A surface that mixes small nonpolar side chains, exposed backbone and charges of both signs poses a chemical problem: a binder must cover the greasy parts without stranding the polar groups beside them. Here that surface spans a helix, a loop and a strand of a PepSY domain-containing protein from Rhodospirillales, and the binder is a nanobody. All structures and binding outcomes below come from calculation, not from experiment.

Target sequence: MTGRILRCATLALCGALMALPAAGPARADDDDCRGGGISRAQAIQIARSLGMVRVQEVECDDDEWEVEGRDPAGREMEVEIDRRTGRVIEVERD

Starting nanobody: QVQLVESGGGLVQPGGSLRLSCAASGFTGTPVEMGWYRQAPGKQRELVARFYKGGYKIYADSVKGRFTISGDNAKNTVYLQMNSLKPEDTAVYYCNAELSRSRSSRRAREYWGQGTQVTVSS

Predicted starting complex, target first:
């Protein structure tokens, strides 16, 4: 049992498994939102501060975060946030 | 009529501190969001810090750990404590406020102050 083979097999088994969780975003369908500005986690917390108790979907569309979820009454709620400035552009409720 | 008045700017040496204040007047409610932005000559206005309804705060990466936003909701005032100031913090600092959204209006009404100059120079 050589250290090279064990480390290679360990990297292949554990390293490939580490690559499965990938360093990229949990949902990488919006490349336009990488880099500076308000992060996904911050957008979620902003939406929670506005009364969203259950976050269901977070998208970044160009220069805006769109956070969808439910308010305390269970109604659908959407918050649009300017990614660069952090300003809440719009709050929509059903 | 809503007015935002900034104060506390000035000239300070690198490593020094300043405290900016922004007093809001002329409205009947508590602002739902207040924040600080800055603009250096020839650059776009950029986020410094913002305070949200419910107490959440955000900071630009360049000021995190050095600047602290705080508010006094009873006085409709927001503060920016600026420590460990650097020459790159030199800018005009603007206060921004958004008033509560009405039940029939989904878009916020925002207001800006006139700005206060902060200069960090030896």

Residues are numbered sequentially along each chain, without an antibody numbering scheme. Every substitution is made in the binder, and each round is compared with the reference, the best design so far, initially the starting nanobody.

Round 1 combines R50K and Y52T in CDR2 and gives a much poorer predicted binder. In the reference, binder Tyr52 rests on target Ile46 and Val88 and hydrogen-bonds to the backbone of Gly86, while binder Arg50 lies against the like-charged target Arg87. The variant has no reliable pose. Threonine is probably too short to replace the ring, although the substitutions are not separated.

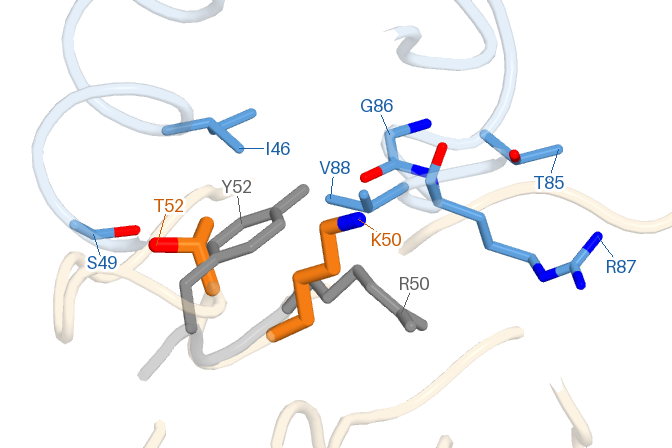
Y52T and R50K overlaid on the earlier pose near target Ile46, Gly86, Arg87 and Val88, with old side chains gray, new ones orange and target residues blue. The close-ups each come from a single predicted structure, whose polar contacts are dashed; the text follows the consensus of the predictions, so the two can differ.

In round 2, Y52D, G54Y and R107E are together strongly disfavored by the calculation, which finds no convincing complex. Aspartate would bring charge to the nonpolar patch under Tyr52, and tyrosine adds bulk where Gly54 grazes target Ser49. In CDR3, the salt bridge from Arg107 to target Glu90 would become a pairing of like charges. Any of these could be responsible.

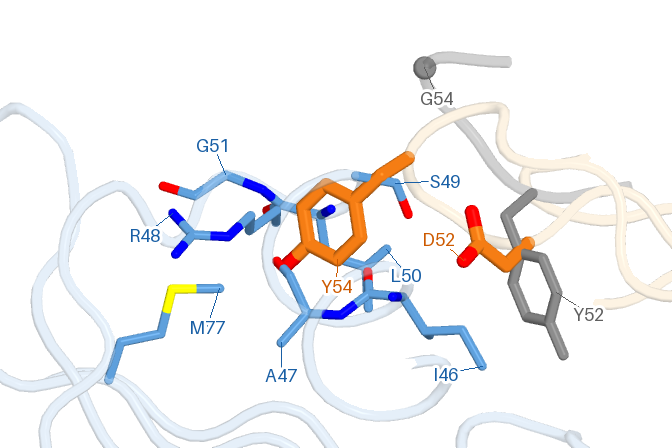
G54Y and Y52D overlaid on the earlier pose, beside target Ile46, Ser49 and Leu50.

Round 3 makes E110D in CDR3, which is predicted to diminish binding. Aspartate keeps the salt bridge to target Arg87 but loses the packing that glutamate provides. The pose shifts: binder Tyr56, Ile58 and Tyr59 gain helix contacts, while Glu33 leaves target Val88 and Lys53 loses its hydrogen bond to Ser49. The shorter acid may hold its partner only by displacing the binder.

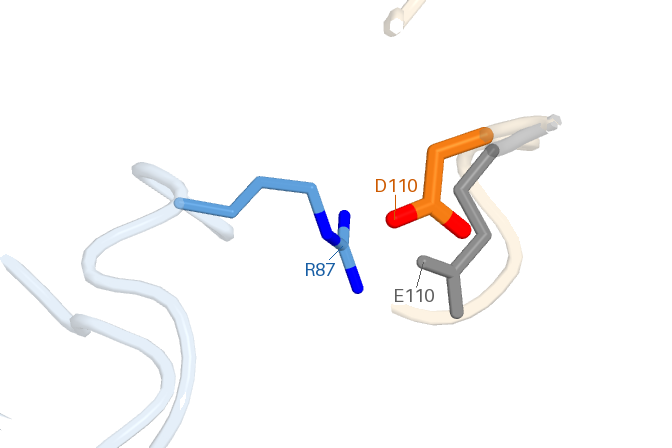
E110D and target Arg87, with the old binder superposed on the new pose.

Pairing Y52M with E110D in round 4 yields a far poorer predicted binder, with no dependable pose. Since E110D alone is less damaging, methionine probably adds to the loss. It is nonpolar, but offers neither a flat ring for target Ile46 and Val88 nor a hydroxyl for Gly86.

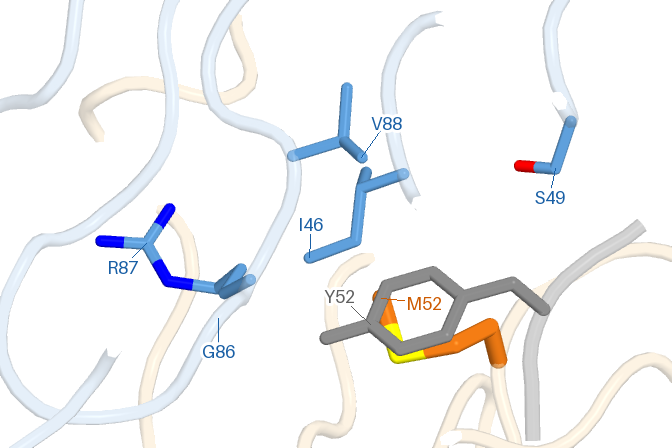
Y52M near target Ile46, Gly86 and Val88.

Round 5 introduces K53I in CDR2 and S105N in CDR3, and the pair is predicted to boost binding. Position 53 trades a backbone hydrogen bond to target Ser49 for packing against Leu50, a natural partner for isoleucine. Position 105 has no persistent contact before or after, making Ile53 the likelier contributor. Elsewhere, binder Arg50 loses its close charge opposition with target Arg87, and Ile58 leaves Gln42. Both substitutions enter the reference.

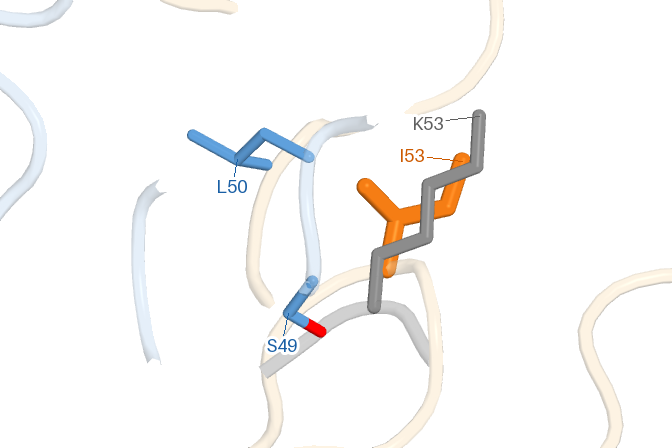
K53I beside target Ser49 and Leu50.

Y52R, made alone in round 6, is heavily disfavored by the calculation. No credible pose remains once the tyrosine's contacts with target Ile46, Val88 and Gly86 are given up. Like the earlier replacements, arginine lacks an aromatic ring, which suggests that this site needs tyrosine's combination of shape and hydrogen bonding.

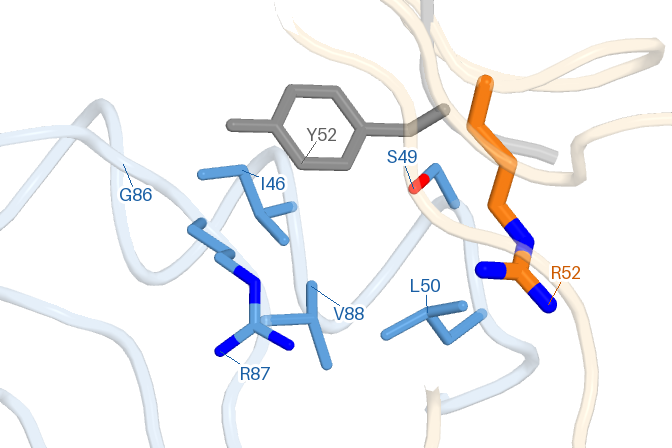
Y52R among target Ile46, Leu50, Gly86 and Val88.

Round 7 applies R50Y, R103Y and E110V, which are predicted to diminish binding sharply. In the current reference, Arg50 hydrogen-bonds to the backbone of target Thr85 and lies along Gly86 and Arg87. In CDR3, Arg103 makes a backbone hydrogen bond with target Glu92, and Glu110 only brushes Arg87. The variant cannot be placed with confidence, so the cause stays unresolved.

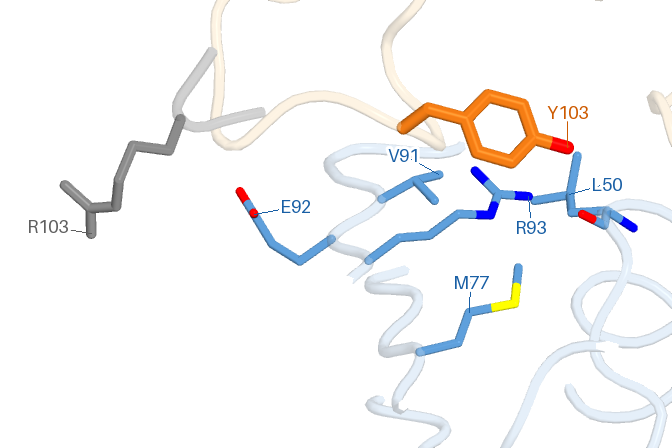
R103Y overlaid on the earlier pose, near target Val91, Glu92 and Arg93.

With S102Q in CDR3, round 8 produces a poorer predicted binder. Serine lightly touches target Glu90, Val91 and Glu92, whereas glutamine has no lasting contact. Such faint contacts explain little, though an effect on loop shape is possible.

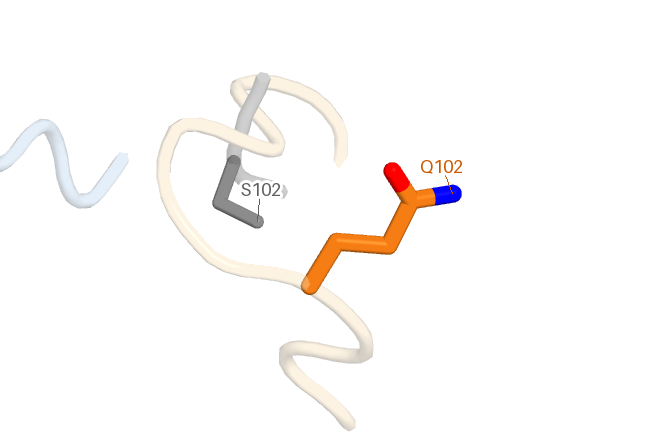
S102Q with the old binder superposed on the new pose and no target residue near enough to draw.

The calculation strongly disfavors round 9, comprising R50W, Y52V and E98Y, and settles on no trustworthy pose. Besides replacing Tyr52, this variant puts a bulky ring where Arg50 meets the target loop and removes the acid through which CDR3 Glu98 pairs with target Arg87. The individual costs are unknown.

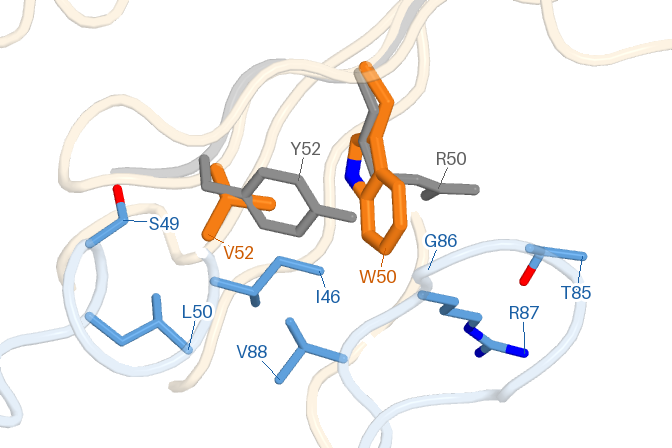
R50W and Y52V overlaid on the earlier pose, near target Ile46 and Thr85 through Val88.

Round 10 joins Y52R to S100D in CDR3, and the result is a much poorer predicted binder without a reliable pose. Ser100 has no stable target contact in the reference. Y52R alone already has this effect, so aspartate evidently provides no rescue.

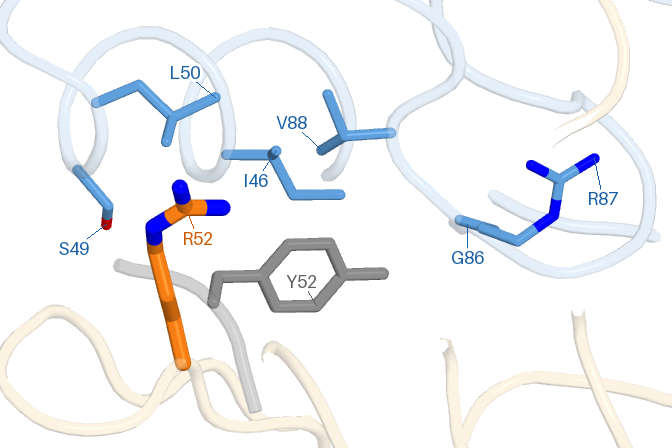
Y52R facing target Ile46, Ser49, Gly86 and Val88.

In round 11, R50V and Y56L, both in CDR2, are predicted to diminish binding greatly. Tyr56 lies on target Gln45 and Ile46 and makes a backbone hydrogen bond with Ser49, but the variant has no well-defined pose. Leucine may cover the helix less well, and valine cannot offer a side-chain hydrogen bond to target Thr85.

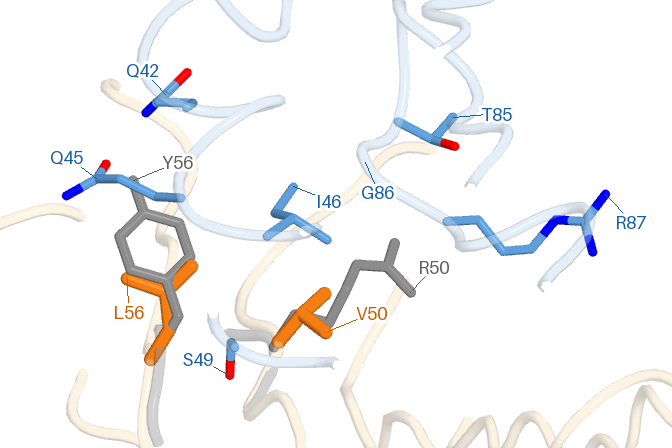
Y56L and R50V with target Gln45, Ile46, Thr85 and Arg87.

R101W, the CDR3 substitution of round 12, is disfavored by the calculation. Arginine only skims target Ile89, Glu90 and Val91, while tryptophan packs against Leu50, Val88 and Val91. The contacts do not account for the loss, a reminder that added nonpolar packing need not improve a design.

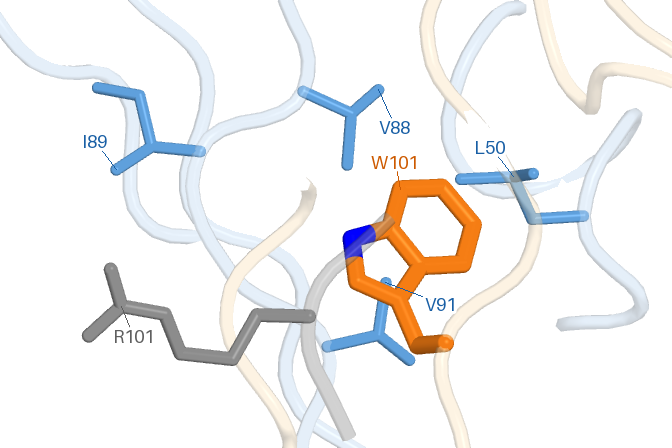
R101W near target Leu50, Val88 and Val91, with the old binder superposed on the new pose.

Round 13 makes E33Q in CDR1 and gives a better predicted binder. Glutamine preserves the packing and hydrogen bond to the backbone of target Val88 and adds packing on Arg87, while binder Tyr52 now reaches Leu50. A neutral amide is plausibly easier to bury beside valine than a carboxylate. Gln33 is carried into the reference.

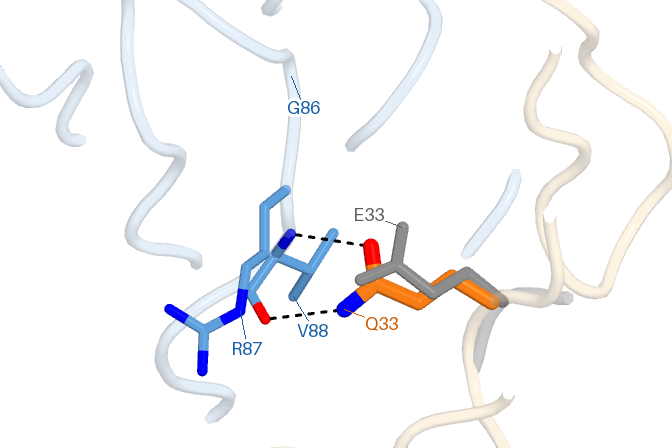
E33Q beside target Gly86, Arg87 and Val88.

R50I and Y56I, combined in round 14, are strongly disfavored, and the calculation gives no convincing complex. As in round 11, aliphatic side chains replace both the hydrogen-bond donor at target Thr85 and the ring over Gln45 and Ile46. Either loss may matter, since neither is tested alone.

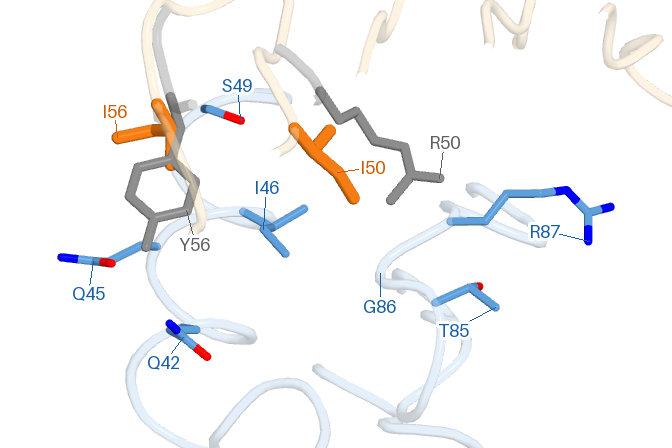
Y56I and R50I with target Gln45, Ile46, Thr85 and Arg87.

Round 15 brings together R50H, R101H and R103K, which are predicted to boost binding. His50 keeps the hydrogen bond to the backbone of target Thr85 and extends its packing from Arg87 to Thr85 and Gly86. Binder Leu47 gains contact with Thr85, and Ile58 with Ile38 and Ile46. CDR3, however, loosens: position 101 gives up backbone hydrogen bonds to target Ile89 and Val91, position 103 loses its salt bridges to Glu92 and Asp94, and Ser100 leaves Glu90. A compact, largely neutral histidine may suit the neighborhood of Arg87, but no substitution is isolated. All three join the reference.

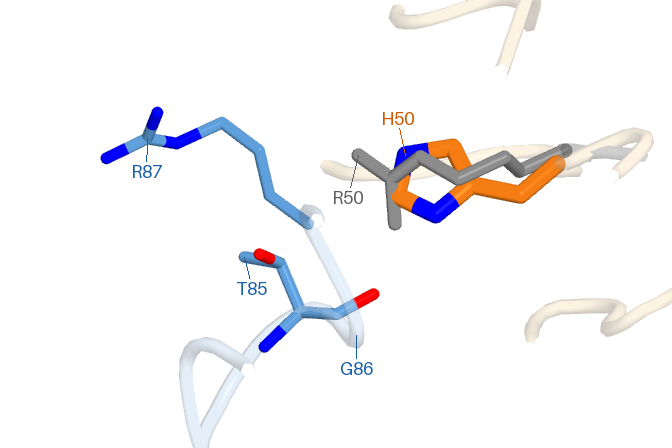
R50H against target Thr85, Gly86 and Arg87.

In round 16, N105S leaves predicted binding essentially unchanged. Neither residue contacts the target persistently, which supports Ile53 as the source of the gain in round 5. The reference retains Asn105.

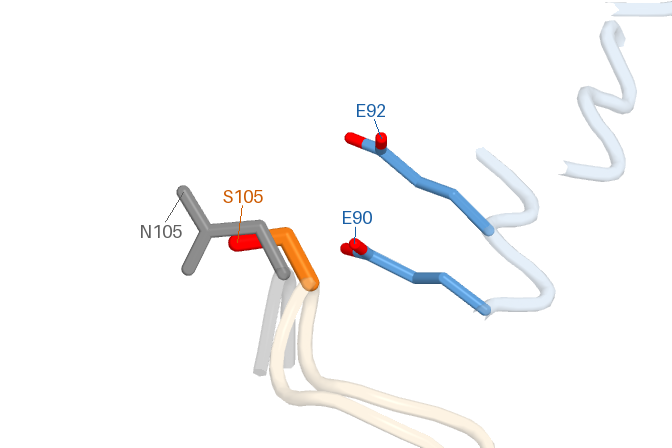
N105S with target Glu90 and Glu92.

The best design overall is that of round 15, carrying E33Q, R50H, K53I, R101H, R103K and S105N. It is a far better predicted binder than the starting nanobody, and its interface is modelled with confidence.

Final nanobody: QVQLVESGGGLVQPGGSLRLSCAASGFTGTPVQMGWYRQAPGKQRELVAHFYIGGYKIYADSVKGRFTISGDNAKNTVYLQMNSLKPEDTAVYYCNAELSHSKSNRRAREYWGQGTQVTVSS

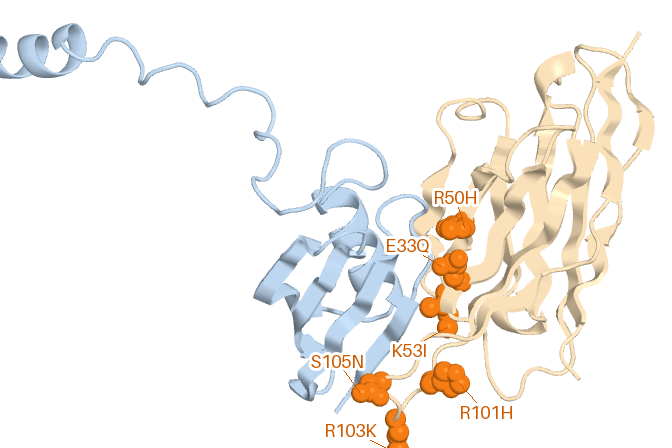
The final complex, with the target pale blue, the binder pale orange and side chains that differ from the start as orange spheres.

Against this target, the predictions favor an interface centered on CDR2. The clearest preference is tyrosine at binder position 52, covering target Ile46, Leu50 and Val88 and hydrogen-bonding to Gly86. Around it, they favor nonpolar Ile53 on Leu50 and neutral Gln33 at the Val88 backbone. His50 along Thr85 to Arg87 and Tyr56 on the helix also belong to the favored arrangement, though neither is tested alone. Target Arg87 is met by binder Glu98 and Glu110, with glutamate preferred over aspartate at 110. The calculations argue against replacing Tyr52 or introducing Trp101 or Gln102, and, less conclusively, against aliphatic residues at 50 and 56 together. Salt bridges from binder position 103 to the acidic end of the target strand appear dispensable.